Scientist: The target is a VapC family toxin from a type II toxin-antitoxin system of Pseudonocardiaceae: MIYLDSCAAIKLLVAEPESAALVDWLSGRESEVVMSSGLLRVELHRALHRIGAAADVVKQADQLLDGLHLRPIDAVLRDAARLDGQHLRSLDAIHLATALSSASAPTFVTYDTKLARHAHQAGLRVAAPGAPTAALPSEG

The starting design is a 63-residue minibinder: MEEELLRRIAEAFAELYRAKVRWRAAPPGSREGERLGRERARKLAEFLRALFALREHRREARQ

A model of the two together, with the target as the first chain:
């Protein structure tokens, strides 16, 4: 199972340096369910609005969101509020709590190094396909 | 052509959506549900490749 945060998901809609590596990494895992939080619907559209994305990119964002397994935010609010991490931002806590709510622990895909550390400390596998490896905790 | 790439995205999405509907209809935690979940994941990968192809086409057109 794979969990995408907002910075990972935006790379699927907008060409960024890591986009090719992320698509290849996901294509190598075609048998795994890809999930996220319902929060992603807000985050993706806000990000696309900020960059002035074309109307078809906005439509493709809705198509992507409709294709993912999105968990309701309400189901994790208490857990998100109680997560350890003095500097864990509220929206990041929702993503992390959503990933931790899954019966099968997902690989947490993020390019935010602080969130990656929180996810690793919570016991999740972390991946950032195409990112410099020095930026993330590595297992080997 | 960009129009053909957009058509491919629409077709890949239609397949992804049908796979999602089938997966949602399966009993939670069942063997059938797991199999349908893998099919949905495969259709998602196909959709993502179609999206990437369009973005690479547009990127090349700007250079």
């Amino acid at each position: 199972m794979i969990y995408l945060d907002s910075c990972a998901a935006i790379k699927l809609l907008v060409a960024e340096p890591e986009s090719a590596a992320l698509v290849d990494w996901l294509s190598g895992r075609e048998s795994e369910v890809v999930m996220s939080s319902g929060l992603l619907r807000v985050e993706l559209h806000r990000a696309l609005h900020r960059i002035g994305a074309a109307a078809d990119v906005v439509k493709q964002a809705d198509q992507l969101l409709d294709g993912l397994h999105l968990r309701p935010i309400d189901a994790v609010l208490r857990d998100a509020a109680r997560l350890d991490g003095q500097h864990l931002r509220s929206l990041d806590a929702i993503h992390l709590a959503t990933a931790l709510s899954s019966a099968s622990a997902p690989t947490f895909v993020t390019y935010d190094t602080k969130l990656a550390r929180h996810a690793h400390q919570a016991g999740l596998r972390v991946a950032a396909p195409g990112a410099p490896t020095a930026a993330l905790p590595s297992e080997g | 052509m960009e129009e053909e790439l957009l058509r491919r995205i629409a077709e890949a999405f239609a397949e992804l959506y049908r796979a999602k509907v089938r997966w949602r209809a399966a009993p939670p935690g069942s063997r059938e549900g797991e199999r349908l979940g893998r099919e949905r994941a495969r259709k998602l990968a196909e959709f993502l490749r179609a999206l990437f192809a369009l973005r690479e086409h547009r990127r090349e057109a700007r250079q």

Where do they meet?

Colleague: All structures and binding effects here come from modelling and should not be taken as experimental results. Binder helix 1 runs along the target helix bearing Asp56, Gln60, Gln63 and Asp66. Binder helix 2 covers the target's hydrophobic Leu12, Val23, Leu26, Val34 and Leu64, and reaches its loops around Val14 and Glu30.

Scientist: The starting design is the current lead, and the first edit is F13M. Binder Phe13, in helix 1, rests against target Gln63 and Asp66. Does binding get worse or better?

Colleague: Much worse, the prediction says. The variant cannot be placed on the target with confidence. Flexible methionine may fit less well than the flat ring, but there are no reliable contacts to confirm that.

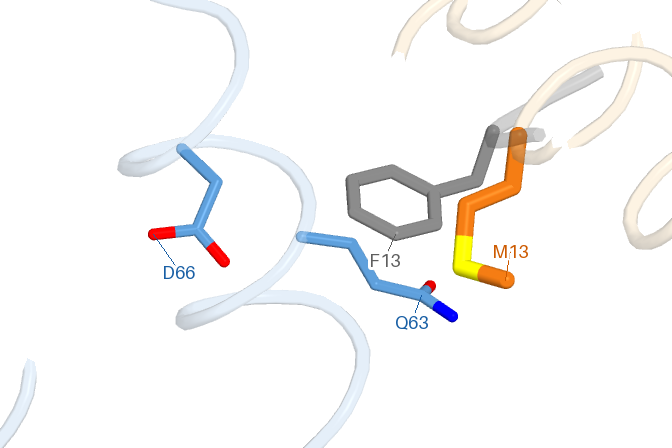
F13M beside target Gln63 and Asp66, with the old side chain gray, the new one orange and target residues blue. Each close-up shows one of several predicted models, with close polar atoms joined by dashes; the text counts only contacts that most of the models share.

Scientist: Binder Leu44, in helix 2, touches target Val34. How does L44P stack up against the current lead?

Colleague: Far behind it on predicted binding. No dependable bound arrangement emerges. Proline lacks the backbone hydrogen that a helix uses for hydrogen bonding, so it probably distorts helix 2 right at the interface.

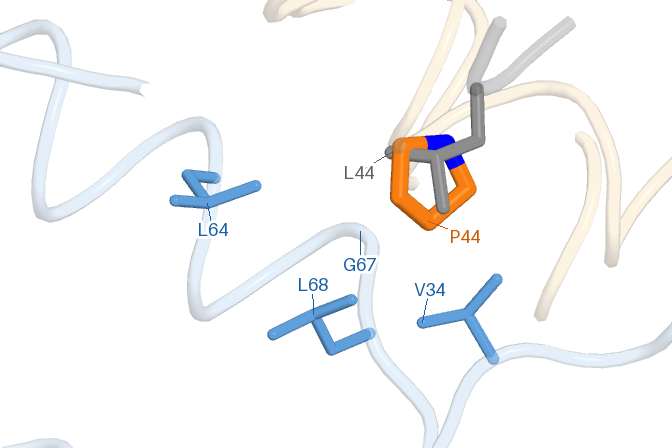
L44P laid onto the earlier design's pose, with target Val34, Leu64, Gly67 and Leu68.

Scientist: Binder Arg55, in helix 2, hydrogen-bonds to the backbone of target Leu12 and Leu13 and lies against both, plus Val14 and Ala15. What does R55L do to complex formation?

Colleague: Complex formation is predicted to be favoured, and R55L is carried forward. The leucine sits against target Leu13 and Val14, while binder Arg42 loses its packing with target Glu30. This nonpolar patch probably suits leucine better than a charged side chain, even at the cost of the hydrogen bonds.

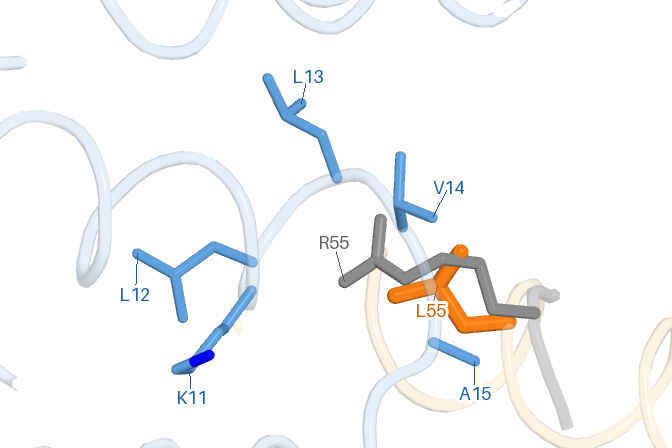
R55L with target Lys11, Leu12, Leu13, Val14 and Ala15.

Scientist: Binder Ala10, in helix 1, has no consistent contact with the target. With A10D, does the binder become less sticky?

Colleague: No, it is predicted to become stickier, so A10D joins R55L in the current lead. The aspartate forms a salt bridge with target Lys59 and a hydrogen bond with target Gln63. The gain likely comes from engaging polar partners that alanine cannot use.

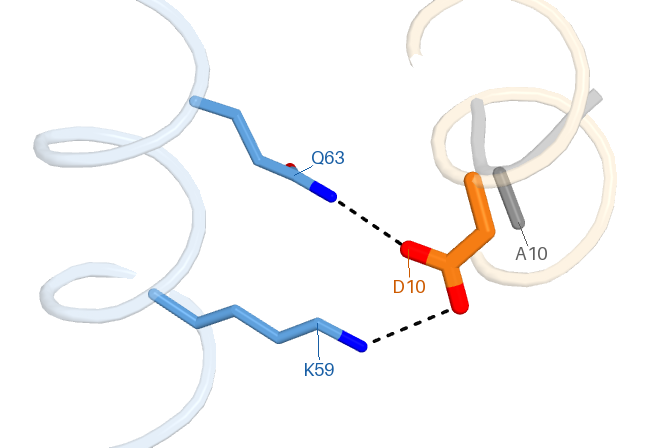
A10D with target Lys59 and Gln63.

Scientist: Binder Leu44 now touches target Val34 and Leu68. Is binding worse or better with L44M?

Colleague: Most likely neither, by the prediction, and leucine stays. Methionine lies against target Gly67 and Leu68, apparently trading one nonpolar contact for a comparable one.

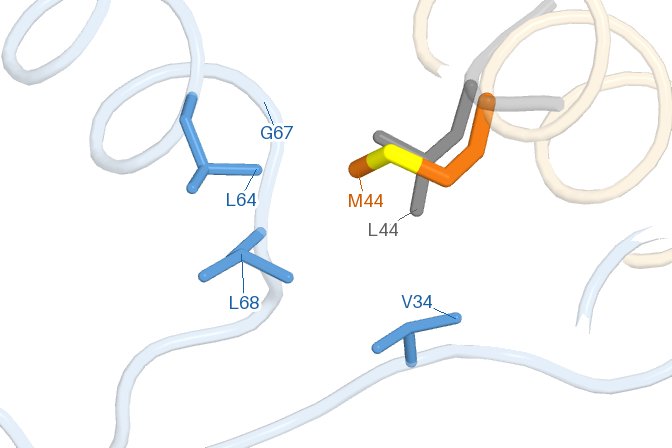
L44M with target Val34, Leu64, Gly67 and Leu68.

Scientist: Binder Leu48, in helix 2, presses against target Leu26. How does L48Q compare with the current lead?

Colleague: Its modelled binding falls far behind. Glutamine only grazes target Leu12 and Leu26. A polar amide is costly to strip of water, and these hydrophobic neighbours probably offer little in return.

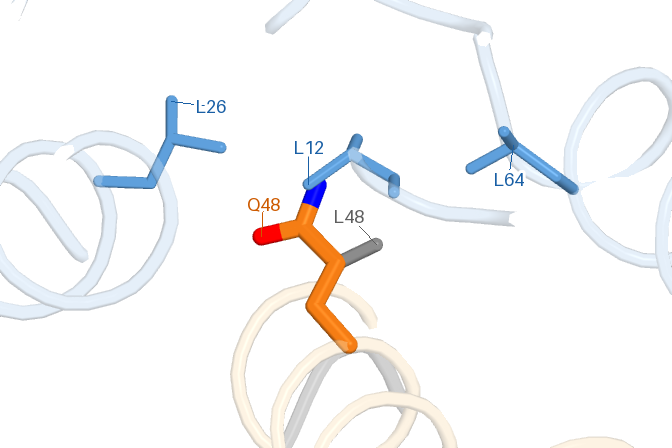
L48Q with target Leu12, Leu26 and Leu64.

Scientist: This round brings F13N, where the binder's ring meets target Gln63 and Asp66. Predict the effect on complex formation.

Colleague: It is predicted to be about unchanged, so phenylalanine remains. Asparagine keeps the contact with target Gln63 alone. The ring thus seems dispensable here, and the contacts don't explain why methionine fares so differently. The backgrounds do differ, since this variant carries R55L and A10D.

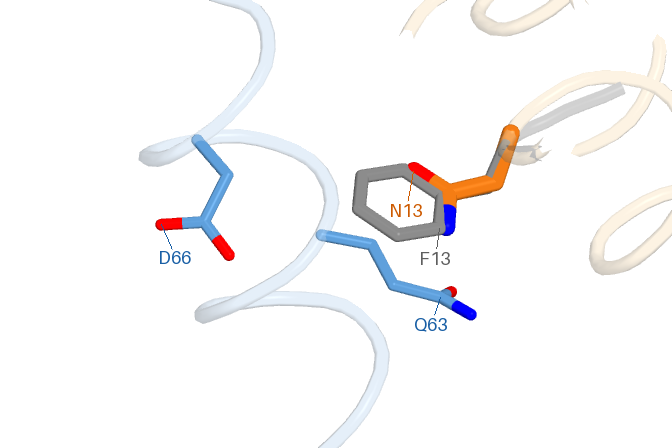
F13N with target Gln63 and Asp66.

Scientist: Binder Phe52, in helix 2, covers target Ser19, Ala20 and Val23. Does F52M make the binder less sticky?

Colleague: No, it is expected to be about equally sticky, and the edit is not kept. Methionine covers the same residues, suggesting that this stretch of target helix does not need an aromatic partner.

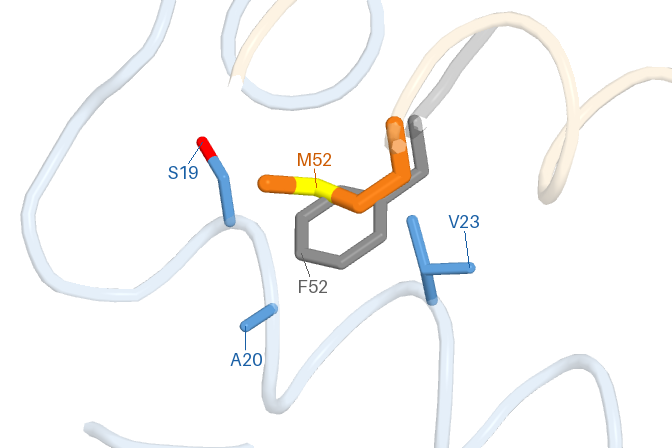
F52M with target Ser19, Ala20 and Val23.

Scientist: Binder Arg42, in helix 2, just brushes target Glu30. Does R42K worsen or improve binding?

Colleague: Neither, in the model, so arginine stays. The lysine's backbone hydrogen-bonds to the backbone of target Glu30. That bond needs no particular side chain, and the positive charge is preserved, which may be why little changes.

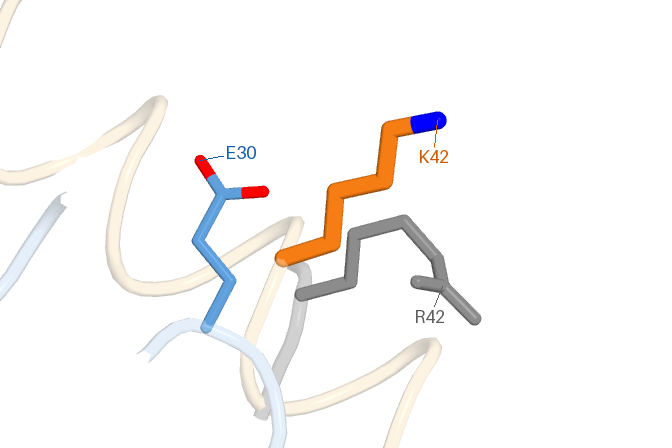
R42K with target Glu30.

Scientist: Binder Arg38, also in helix 2, makes only glancing contact with target Ser31. Where does R38Q stand against the current lead?

Colleague: Roughly level in computed binding, and it is not adopted. Glutamine skims target Glu30 and Ser31. Neither side chain appears to engage this loop enough to matter.

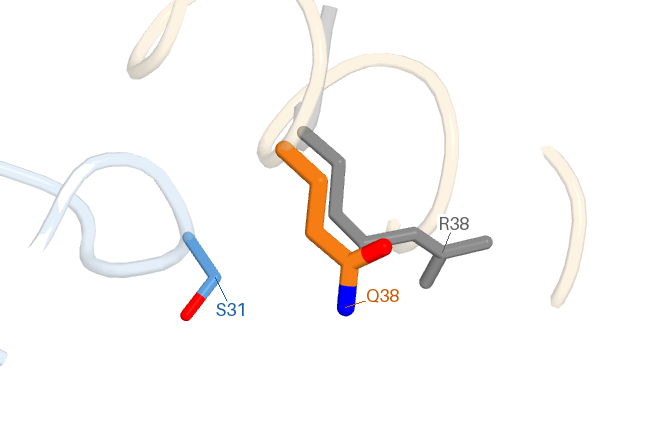
R38Q with target Ser31.

Scientist: Binder Phe47, in helix 2, lies against target Gln63 and Leu64. What is the outlook for complex formation with F47L?

Colleague: It is predicted to be disfavoured, so the edit is dropped. Leucine hardly reaches those residues. It is still hydrophobic, but probably too small to fill the space that the ring occupies.

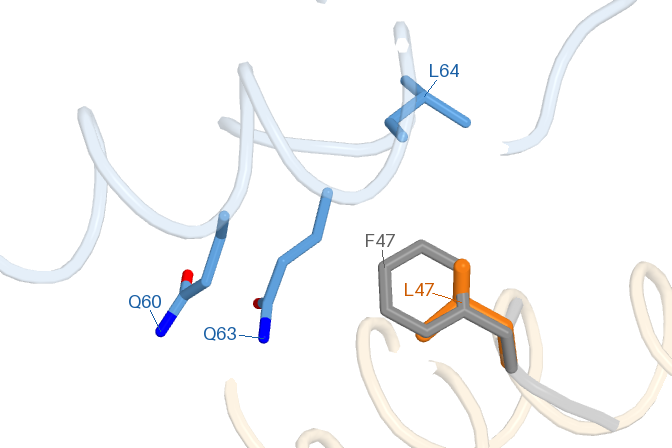
F47L with target Gln60, Gln63 and Leu64.

Scientist: Binder Ile9, in helix 1, leans on target Gln60. Is the binder less sticky with I9H?

Colleague: Yes, less sticky in the prediction, and isoleucine stays. Histidine hydrogen-bonds to target Gln63, while binder Asp10 loses both its own bond to that residue and its salt bridge with target Lys59. Those losses plausibly outweigh the new bond, even though binder Glu2 no longer sits near the like charge of target Asp56.

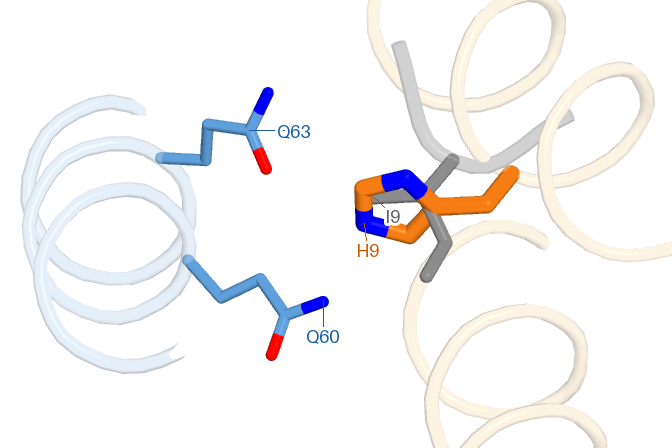
I9H with target Gln60 and Gln63.

Scientist: F47I replaces the binder ring that meets target Gln63 and Leu64. Does binding get worse or better?

Colleague: It is predicted to get far worse, so phenylalanine is retained. Isoleucine finds no lasting contact with the target. Binder Phe13 shifts from target Asp66 to Leu64, and binder Arg40 leaves target His69. Isoleucine branches close to the backbone and likely lacks the reach this position needs.

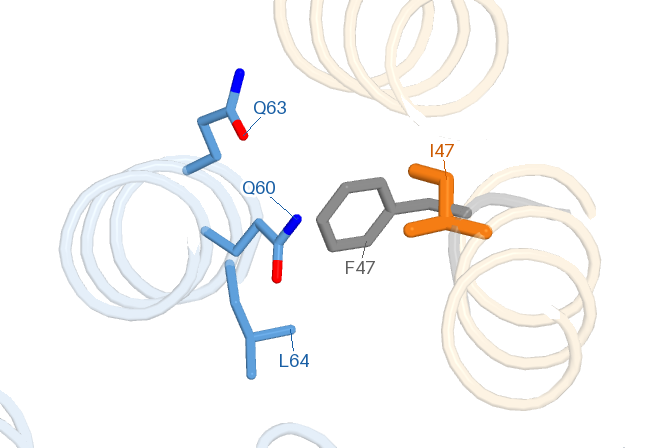
F47I with target Gln60, Gln63 and Leu64.

Scientist: Binder Arg42 still only brushes target Glu30. How does R42W measure up to the current lead?

Colleague: About even on predicted binding, so the current lead stands. Tryptophan rests on target Glu30 and hydrogen-bonds with it, including backbone to backbone. Extra contact with this loop residue seems to bring little net benefit.

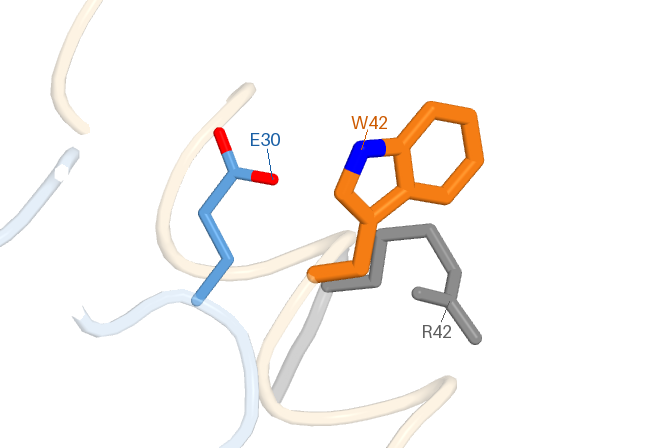
R42W with target Glu30.

Scientist: Binder Ala41, in helix 2, lightly touches the target loop from Glu30 to Val33. Predict how A41G affects complex formation.

Colleague: It is predicted to be favoured, and A41G joins R55L and A10D. Glycine only grazes target Glu30, but new contacts appear in helix 1: binder Tyr17, Lys20 and Trp23 meet target Asp66, Gly67 and Val33, respectively. Binder Arg40 gives up its hydrogen bonds to the backbone of target Gly67 and Leu68, and its contact with target His69. Glycine usually destabilises a helix, but removing the methyl group may let the binder settle into a better fit.

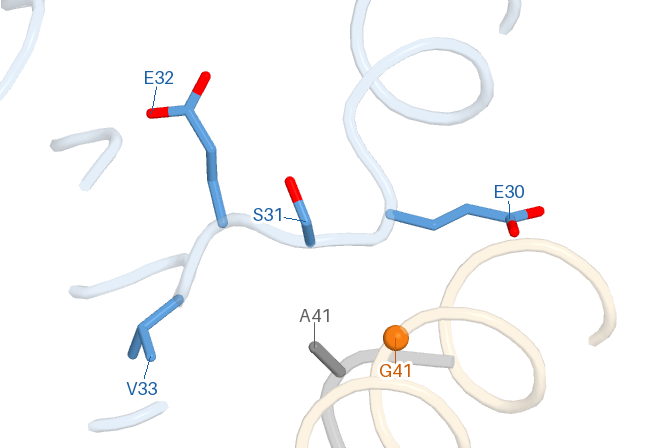
A41G with target Glu30, Ser31, Glu32 and Val33.

Scientist: Binder Leu51, in helix 2, sits against target Gln60. Does L51Y leave the binder less sticky?

Colleague: Yes, far less sticky as modelled, and the edit is discarded. Tyrosine touches target Leu12, Leu13 and Gln60 and hydrogen-bonds to the Leu13 backbone. Binder Trp23, Arg38 and Arg40 also gain contacts. However, binder Leu6, Ile9 and Tyr17 lose their packing against target Asp56, Gln60 and Asp66, respectively. The larger ring may wedge much of helix 1 out of place.

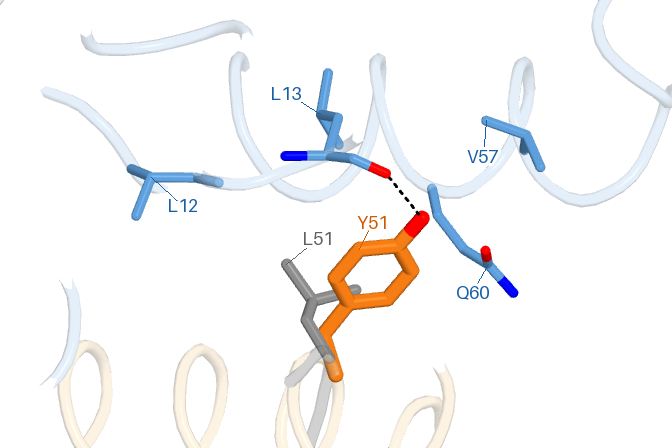
L51Y with target Leu12, Leu13, Val57 and Gln60.

Scientist: F52E puts a charge where the binder's ring covers target Ser19, Ala20 and Val23. Is that worse or better for binding?

Colleague: Most likely neither, as computed, so phenylalanine stays. Glutamate still touches target Ala20 and Val23. Perhaps its carbon stem supplies the contact while its charged tip remains in water.

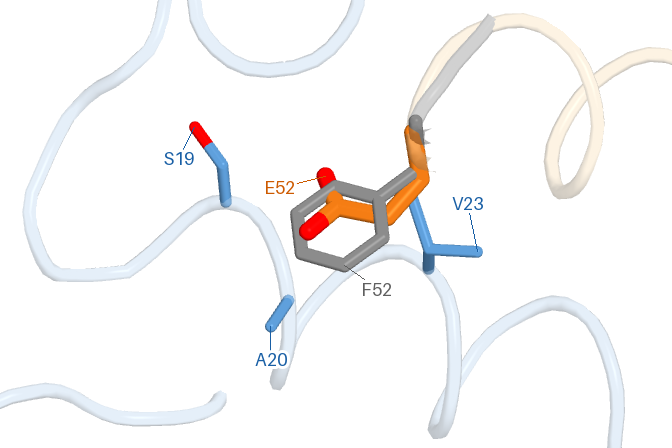
F52E with target Ser19, Ala20 and Val23.

Scientist: In this round, binder Leu44 rests on target Val34. How does L44F stack up against the current lead?

Colleague: Roughly level in expected binding, and it is not carried forward. Phenylalanine reaches target Val34, Leu64, Gly67 and Leu68. Meanwhile, binder Leu16 and Lys20 lose their packing with target Gly67, as does binder Tyr17 with target Asp66. The gains and losses may cancel.

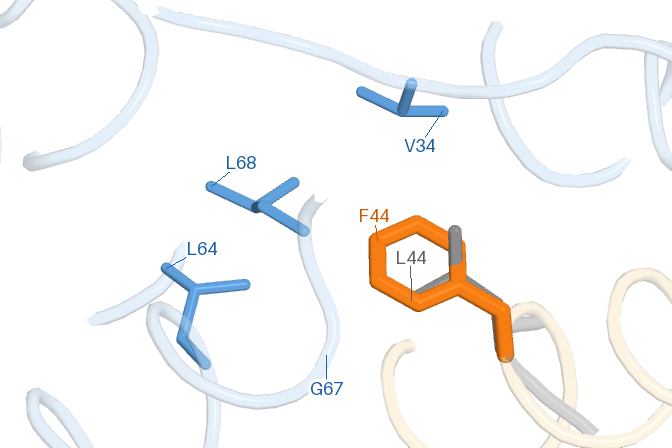
L44F with target Val34, Leu64, Gly67 and Leu68.

Scientist: Binder Leu48 now nestles against target Leu12 and Leu26. What does L48E mean for complex formation?

Colleague: It is predicted to be strongly disfavoured, so leucine stays. The model finds no trustworthy placement for the binder. As with glutamine, the likely problem is a polar group facing hydrophobic residues, this time with a full charge.

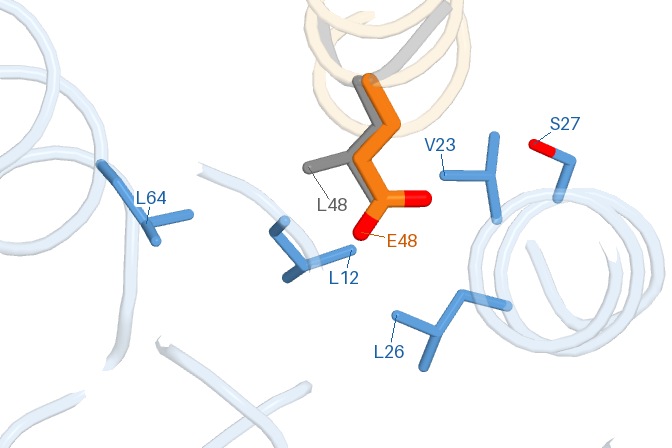
L48E laid onto the earlier design's pose, with target Leu12, Val23, Leu26, Ser27 and Leu64.

Scientist: Which design comes out best overall?

Colleague: The one carrying A10D, A41G and R55L: MEEELLRRIDEAFAELYRAKVRWRAAPPGSREGERLGRERGRKLAEFLRALFALLEHRREARQ

It is predicted to bind far better than the starting design, and its interface is modelled with confidence.

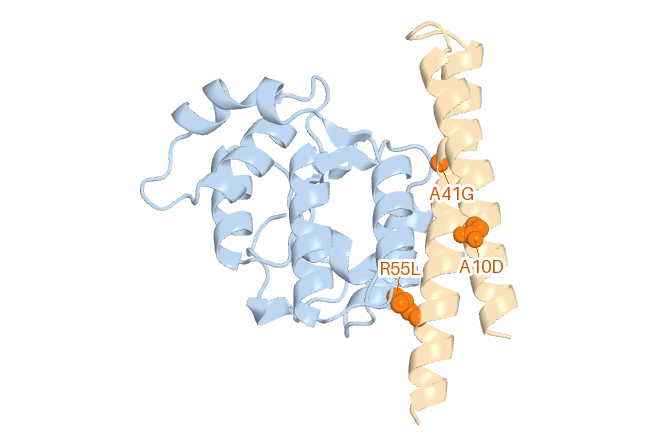
The final complex, with the target pale blue, the binder pale orange and the edits A10D, A41G and R55L as orange spheres.

Scientist: What does this target want from a binder?

Colleague: The predictions favour a well-fitted hydrophobic face on binder helix 2. That means Phe47 against target Gln63 and Leu64, Leu48 against target Leu12 and Leu26, and Leu51 against target Gln60. They also favour leucine over arginine at binder position 55, beside target Leu13, Val14 and Ala15, and glycine over alanine at position 41, facing the target's Glu30 loop.

On binder helix 1, they favour Ile9 against target Gln60, alongside an Asp10 that pairs with target Lys59 and Gln63. Binder Lys20 hydrogen-bonds to the target backbone and binder Arg58 forms a salt bridge with target Asp56, though no round tests their worth.

Other binder positions look more forgiving. Position 44 accepts leucine, methionine or phenylalanine, and the edits at 38, 42 and 52 change little. Position 13 remains ambiguous, tolerating asparagine in one background but not methionine in another.

The predictions argue against polar or charged residues at binder position 48, smaller aliphatic ones at 47, tyrosine at 51, histidine at 9 and proline at 44. They favour judging each new contact by its effect on the whole interface, since a local gain can come with larger losses elsewhere.